Interviewer: The target is the ribosomal silencing factor RsfS from a Rhodospirillaceae bacterium: MSEILRDAALKVLDERKAENISLIDLSSCSALTDTMIVASGGSARQLGALSGYLRDAFSKLGHKGIRIEGLPQGDWVLVDAGDVIIHLFRPEVRNYYQIEEIWDKKESV

The starting nanobody, numbered sequentially along its chain, is: QVQLVESGGGLVQAGGSLRLSCAASGRTFSIRLMGWFRQAPGKERDIVAAIETPVGLTYYADSVKGRFTISRDNAKNTVYLQMNSLKPEDTAVYYCNAGSVDRDTGRFKGSWGQGTQVTVSS

Here is the predicted structure of the unmutated complex.
Amino acid sequence: MSEILRDAALKVLDERKAENISLIDLSSCSALTDTMIVASGGSARQLGALSGYLRDAFSKLGHKGIRIEGLPQGDWVLVDAGDVIIHLFRPEVRNYYQIEEIWDKKESV
Amino acid sequence: QVQLVESGGGLVQAGGSLRLSCAASGRTFSIRLMGWFRQAPGKERDIVAAIETPVGLTYYADSVKGRFTISRDNAKNTVYLQMNSLKPEDTAVYYCNAGSVDRDTGRFKGSWGQGTQVTVSS
């Protein structure tokens, strides 16, 4: 299931032109979440739309109970599907905390 | 607004240890990232360590890897920085920072603590 959700999320993000997509495998260090995905969008509206597309894709796979936080402003949107966690950033927020350094370096708990 | 209170700084001899604490308060915010930055006199403020929510993924600057440990107590909304094997080069003001999102509006905000001095003597 988590691989199916992961692949569906990556497909949505790619088709909808999300940028700087990073995938972090958490299966060896988290009991609840197998995958974290980090991506950027050019606007708050795009991040809102991406979160909706992700929810729709997961729903078509029979996965319910998706939690979305960070709307309506959309500076940093969290899509929590349990097995898959997706962080959607505006570029300025991503750069403020040097997110590429923090999460792209594969540090784990 | 998220309010941050640091504690645990002080003077210690090289090779010693200190534990910093940062307690976050605020009811309408979802905290996404908490961490520690430091600033030595005449230098820019640099990231030291961070821990994200909800997974707890951690980050450390190369200069502190193996010596510092960040941890989180979610029940208390508190993060800790355990600093071992301290060196004079670690002397700085240490600032807690939280990246949070307002639960009602979705607006992002970075919040800073007041800072706590760490001084490592040789």

All structures and binding effects here are computed, with nothing measured in an assay.

What does L33I do?

Designer: Predicted binding is essentially unchanged, so the parent stays. Leu33 in the binder's CDR1 rests against target Tyr97. Isoleucine keeps that contact and also reaches target Trp76, with no evident benefit.

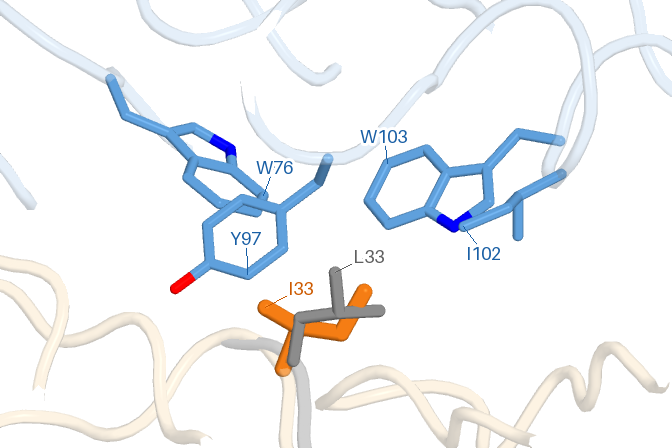
L33I beside target Trp76, Tyr97, Ile102 and Trp103, with the old side chain gray, the new one orange and target residues blue. Dashes in these pictures mark polar contacts in a single prediction; a bond that most other predictions lack is treated as absent in the text.

Interviewer: How about G106F in CDR3?

Designer: It scores far below the parent. Gly106 lightly brushes the target loop from Gly70 to Asp75, and with phenylalanine the binder cannot be placed reliably. The ring may not fit, or the turn may need glycine's flexibility.

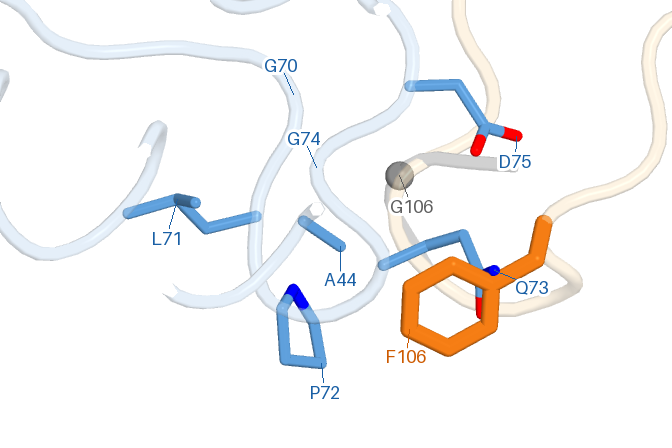
G106F laid onto the parent's pose, near target Gly70 through Asp75.

Interviewer: What happens with P54G/G99N?

Designer: The pair is predicted to diminish binding sharply. In the parent, CDR2 Pro54 lies against target Leu78 and Ile85, while the backbone of CDR3 Gly99 hydrogen-bonds to target Tyr97. The variant has no dependable pose. Lost hydrophobic contact or crowding near the tyrosine could be responsible.

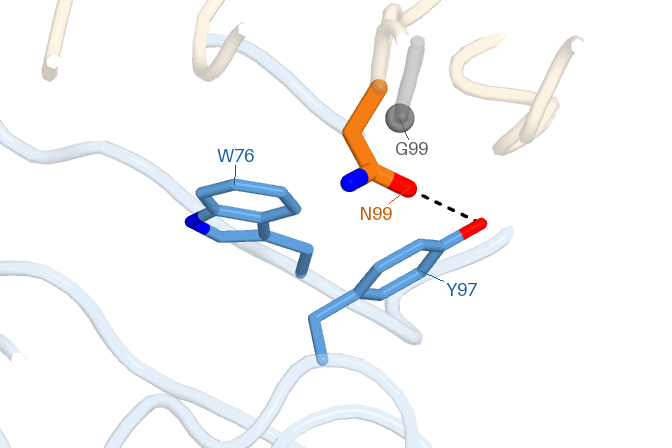
G99N with target Trp76 and Tyr97.

Interviewer: And A50Y in CDR2?

Designer: It scores level with the parent and is not kept. Ala50 only grazes target Ile102, whereas tyrosine presses against both Ile102 and Tyr97. The salt bridge from binder Lys65 to target Glu107 disappears, perhaps offsetting the added contact.

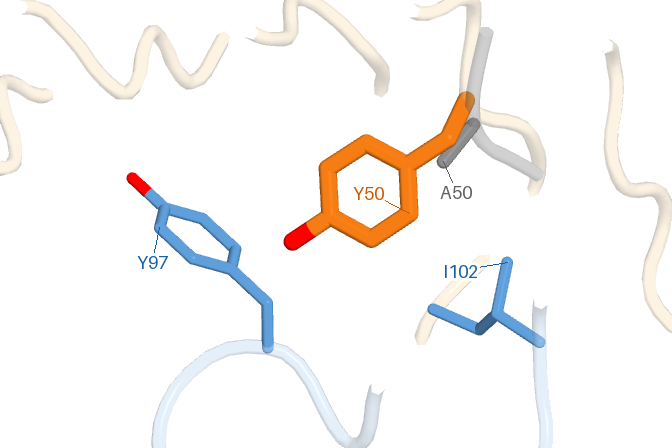
A50Y with target Tyr97 and Ile102.

Interviewer: What does R32K do in CDR1?

Designer: It is expected to reduce affinity. Lysine retains arginine's salt bridge to target Glu69 and its contact with Trp76, but loses the hydrogen bond to that tryptophan's backbone. Elsewhere, binder Ala50 gains contact with target Ile102 and binder Lys65 loses its salt bridge. Positive charge alone apparently cannot replace arginine.

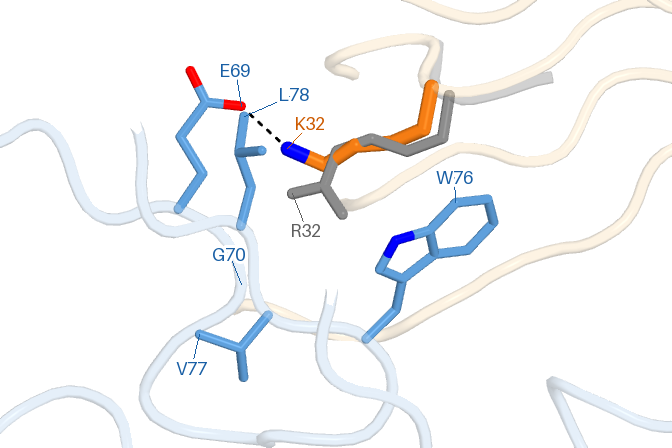
R32K with target Glu69, Trp76 and Leu78.

Interviewer: How does L33Q/E52D fare?

Designer: The modelled interface deteriorates. Gln33 keeps target Tyr97 and adds Trp103, but shortening CDR2 Glu52 to aspartate gives up target Met36, leaving only Trp103. Binder Val55 also loses Met36, and binder Asn97 lets go of target Tyr97, although binder Leu57 gains target Cys29. Either edit could lie behind the decline.

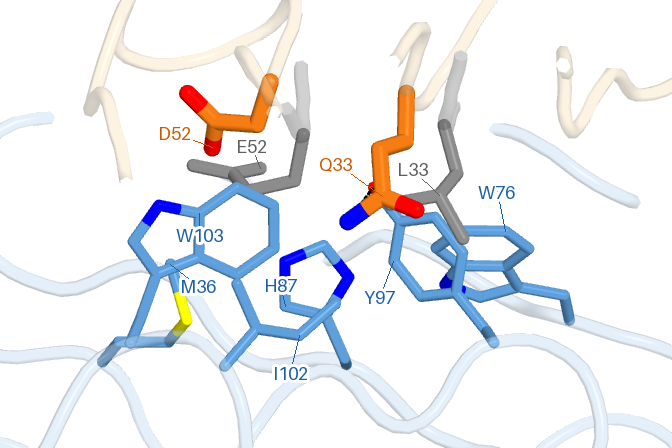
L33Q/E52D with target Met36, Tyr97 and Trp103.

Interviewer: What about S30A/G106A?

Designer: This variant is expected to be a much weaker binder. Alanine removes the hydroxyl of CDR1 Ser30, a residue that hydrogen-bonds to target Glu69, and adds a methyl where Gly106 skirts the target loop. No trustworthy pose emerges. That fits a need for glycine at 106, though the serine may matter too.

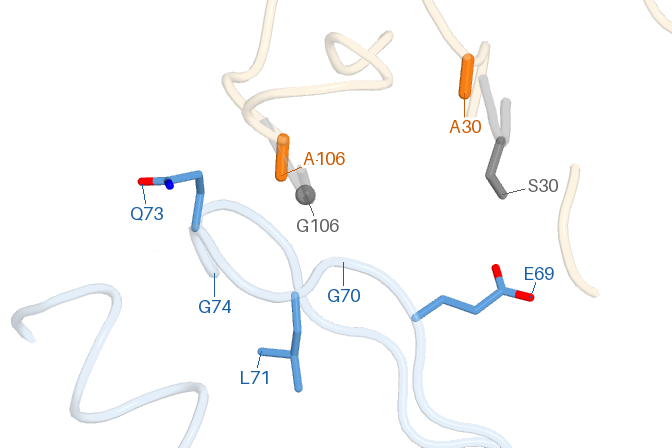
S30A/G106A with target Glu69, Gly70, Leu71, Gln73 and Gly74.

Interviewer: And R32T/T53H?

Designer: It scores below the parent. Threonine is uncharged and cannot reproduce Arg32's salt bridge to target Glu69, while histidine adds bulk where CDR2 Thr53 just reaches target His87. The binder's placement is uncertain, so these are only chemical guesses.

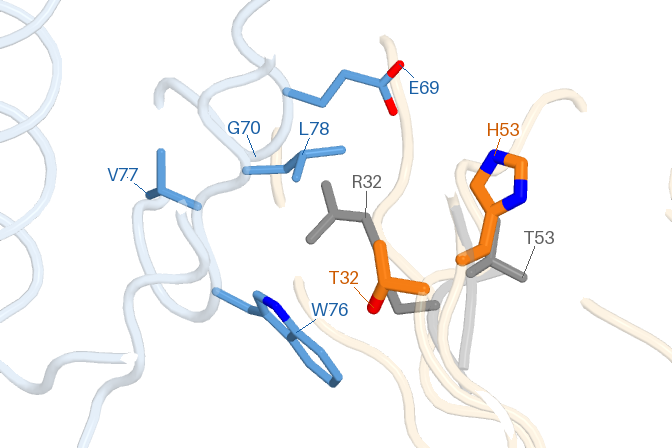
R32T/T53H with target Glu69, Trp76 and Leu78.

Interviewer: What comes of D104W/F108M in CDR3?

Designer: A large loss of affinity is predicted. Asp104 only skims target Leu71 and Pro72, but Phe108 nestles among target Asp75, Trp76, Val93, Tyr96 and Tyr97. Methionine may fill that aromatic site poorly. With the pose unresolved and tryptophan added alongside, the cause stays open.

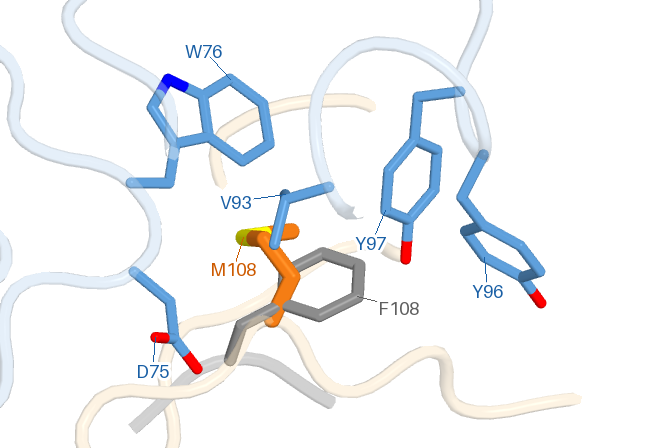
F108M with target Asp75, Trp76, Val93, Tyr96 and Tyr97.

Interviewer: In the same loop, what about T105L/R107M?

Designer: The modelled interface deteriorates badly. Thr105 makes a backbone-to-backbone hydrogen bond with target Gln73, and Arg107 sits at the edge of target Gln73 and Asp75. The new contacts cannot be read reliably, but greasy side chains may suit this polar edge poorly or reshape the loop.

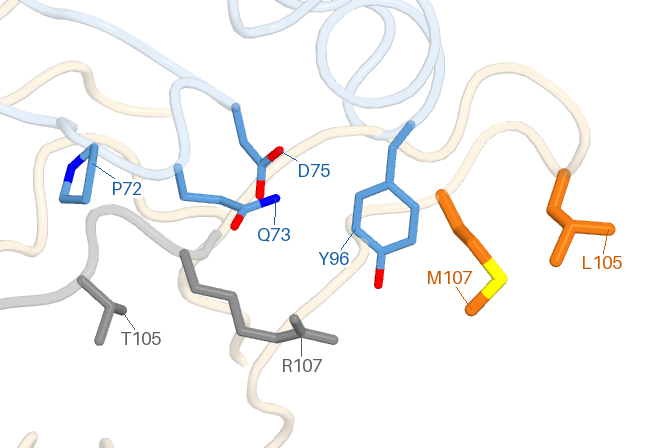
T105L/R107M laid onto the parent's pose, with target Pro72, Gln73, Asp75 and Tyr96.

Interviewer: What does N97T do?

Designer: It is predicted to boost binding, and this variant becomes the parent. At the base of CDR3, threonine hydrogen-bonds to and leans on target Tyr97, just as asparagine does. The gains lie elsewhere: framework Phe37 meets that tyrosine, and binder Glu52 now touches and hydrogen-bonds to target His87. The compact, branched side chain may let the surfaces settle together.

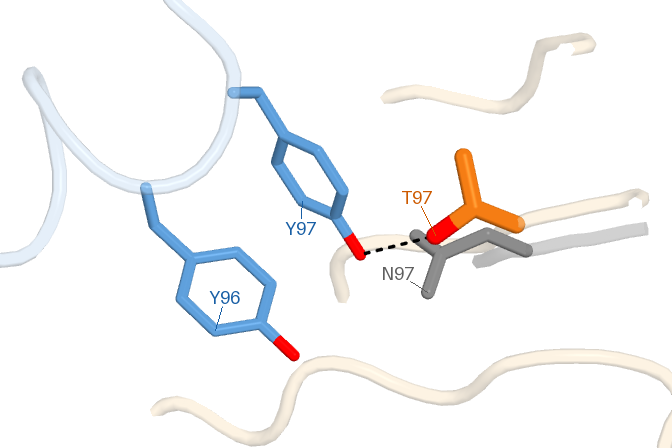
N97T with target Tyr96 and Tyr97.

Interviewer: How about R32F/P54V?

Designer: It scores above the parent, and both edits carry forward. Phe32 gives up the salt bridge and lies against target Glu69, Trp76, Leu78 and His87, while Val54 keeps proline's contacts with target Leu78 and Ile85. Binder Leu33 gains target Trp76 and Trp103, though binder Val55 loses Met36, among other shifts. A broad, flat side chain at 32 may matter more than charge, which would fit the lysine and threonine variants, but valine could share the credit.

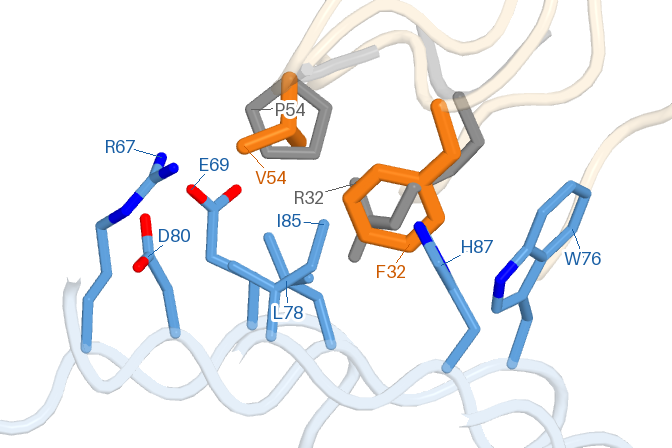
R32F/P54V with target Glu69, Trp76, Leu78, Ile85 and His87.

Interviewer: And G110P in CDR3?

Designer: The modelled interface improves, so the edit joins the parent. Glycine's backbone hydrogen bond to target Tyr96 gives way to a proline ring resting on Tyr96 and Tyr97. Framework Trp112 stops packing against target Tyr96, and framework Ile47 against target Gln98. The ring contacts, and perhaps a stiffer loop, seem to outweigh those losses.

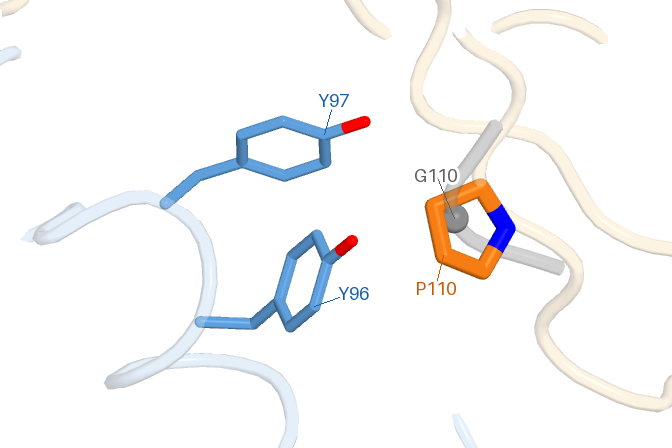
G110P with target Tyr96 and Tyr97.

Interviewer: What about S111P next door?

Designer: That is expected to reduce affinity, and it is dropped. Neither residue makes much contact with target Tyr97. However, binder Thr97 loses its hydrogen bond to that tyrosine, Pro110 slips off it, and binder Leu57 leaves target Trp103. A second consecutive proline may distort the backbone that positions them.

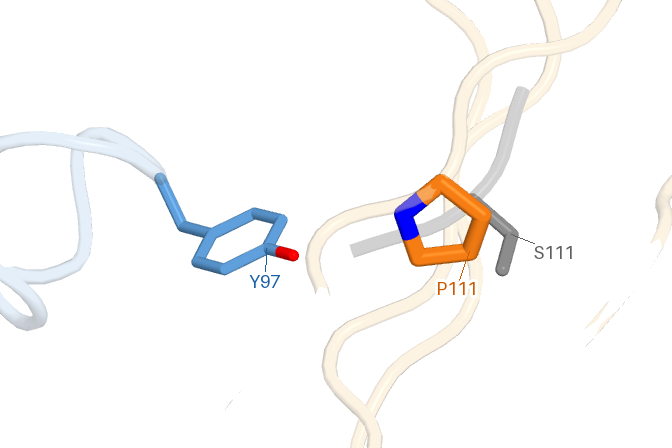
S111P with target Tyr97.

Interviewer: How does A50G fare?

Designer: Predicted binding holds steady, and the parent keeps alanine. Its faint contact with target Ile102 vanishes with glycine. Since tyrosine is also neutral in the starting design, this position appears tolerant.

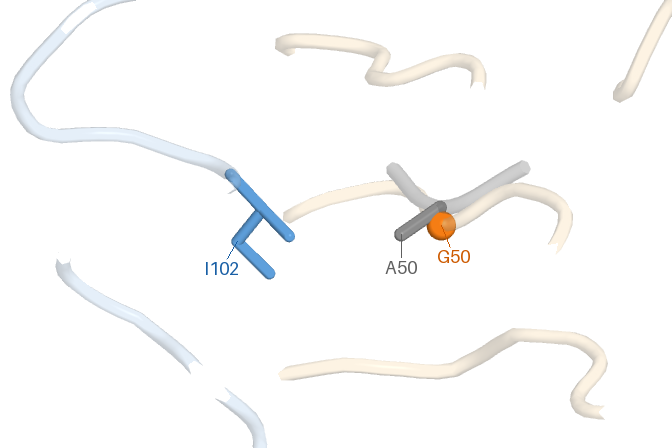
A50G with target Ile102.

Interviewer: And R107K?

Designer: It scores about the same as the parent, which stays in place. Lysine lies against target Gln73 as arginine does, suggesting that the guanidinium group adds nothing special here.

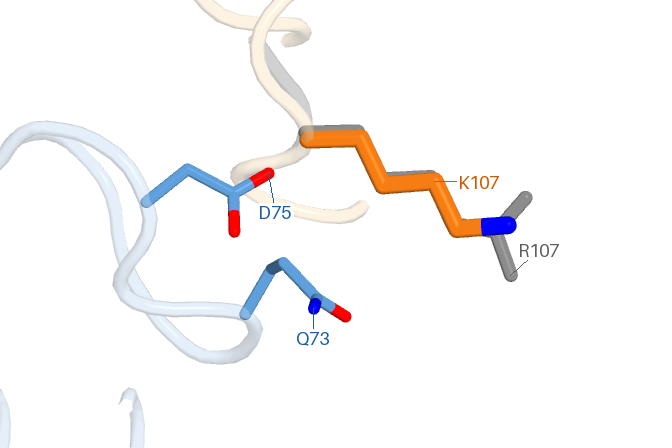
R107K with target Gln73 and Asp75.

Interviewer: What happens with E52L/T97I?

Designer: It is expected to be a far weaker binder. Leu52 still touches target Met36 and Trp103 but loses His87, hydrogen bond included. Ile97 still touches target Tyr97 but has no hydroxyl to bond with it. Binder Phe32 also loses His87, and binder Pro110 loses Tyr97. Hydrophobic contact seems a poor substitute for these polar links, though their separate worth is unknown.

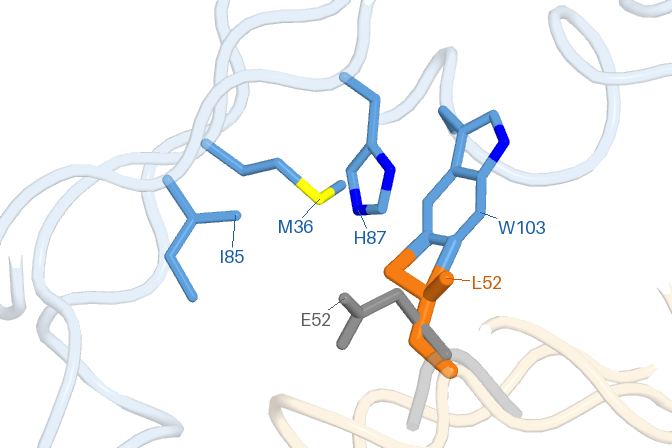
E52L with target Met36, Ile85, His87 and Trp103.

Interviewer: What about L33V?

Designer: This edit is predicted to diminish binding. In the current parent, Leu33 spans target Tyr97 and Trp103. Valine touches only Trp76, and a new contact between binder Ala50 and target Ile102 does not compensate. Because the neutral isoleucine keeps Tyr97, reach may matter more than branching.

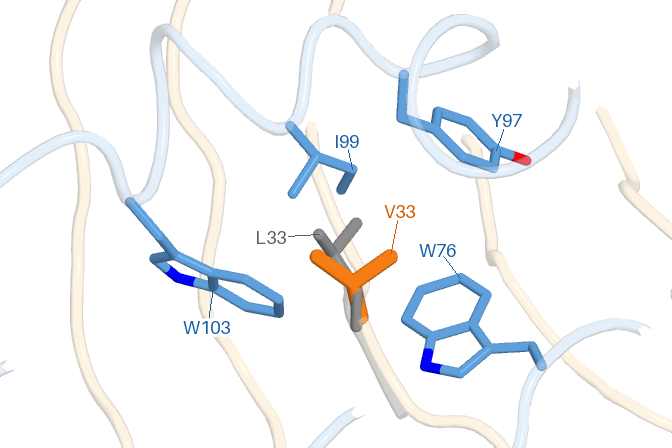
L33V with target Trp76, Tyr97, Ile99 and Trp103.

Interviewer: And V101I/R107G in CDR3?

Designer: The pair is expected to enhance affinity, and both edits are kept. Val101 rests on target Gly70 and Arg107 on target Gln73, whereas Ile101 only grazes Gly70 and Trp76, and Gly107 only grazes Gln73 and Asp75. Farther away, binder Ile47 and Tyr59 gain target Ile99 and binder Val55 regains Met36, while binder Phe32 loses His87 and binder Leu33 and Leu57 lose Trp103. These mixed changes do not explain the gain.

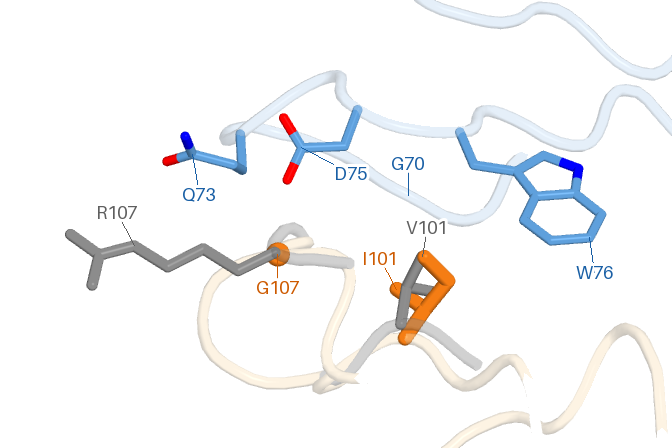
V101I/R107G with target Gly70, Gln73, Asp75 and Trp76.

Interviewer: Which design is best overall?

Designer: That last variant, carrying R32F/P54V/N97T/V101I/R107G/G110P. It scores far above the start, and its interface is predicted with confidence. Its sequence is: QVQLVESGGGLVQAGGSLRLSCAASGRTFSIFLMGWFRQAPGKERDIVAAIETVVGLTYYADSVKGRFTISRDNAKNTVYLQMNSLKPEDTAVYYCTAGSIDRDTGGFKPSWGQGTQVTVSS

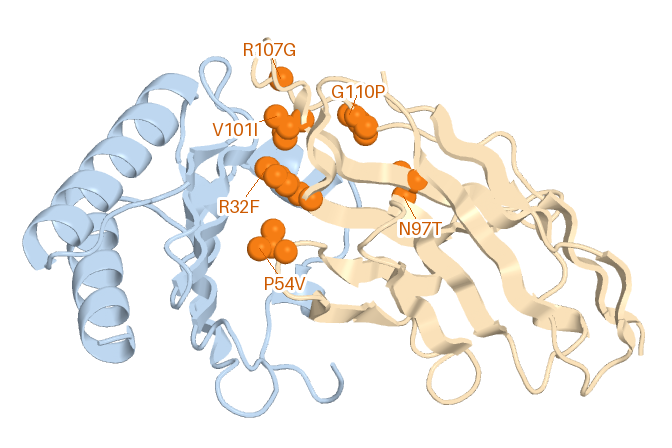
The whole final complex, with the target pale blue, the binder pale orange and side chains that differ from the start as orange spheres.

Interviewer: So what does this target want from a binder?

Designer: The predictions favor close packing around target Trp76, Tyr96 and Tyr97. In the binder, that means an aromatic ring at 108, proline at 110 and a side chain with leucine's reach at 33, supported by framework Phe37 and Trp112. Across the target strands bearing Met36, Leu78 and Ile85, they favor a broad side chain such as phenylalanine at binder position 32 and aliphatic residues at 54, 55 and 57.

They also favor keeping hydrogen bonds within that packing, notably from binder Thr97 to target Tyr97 and from binder Glu52 to target His87. Binder Ser30 bonds to target Glu69, and the CDR3 backbone to target Gln73, Asp75 and Tyr97.

The predictions argue against replacing binder Gly106, putting lysine at 32, shortening Leu33, adding proline at 111, or making 52 and 97 hydrophobic together. Changes at Gly99, Thr105 and Phe108 call for caution, though that evidence comes only from paired edits. Binder position 50 appears permissive, and 107 does not seem to need a charge.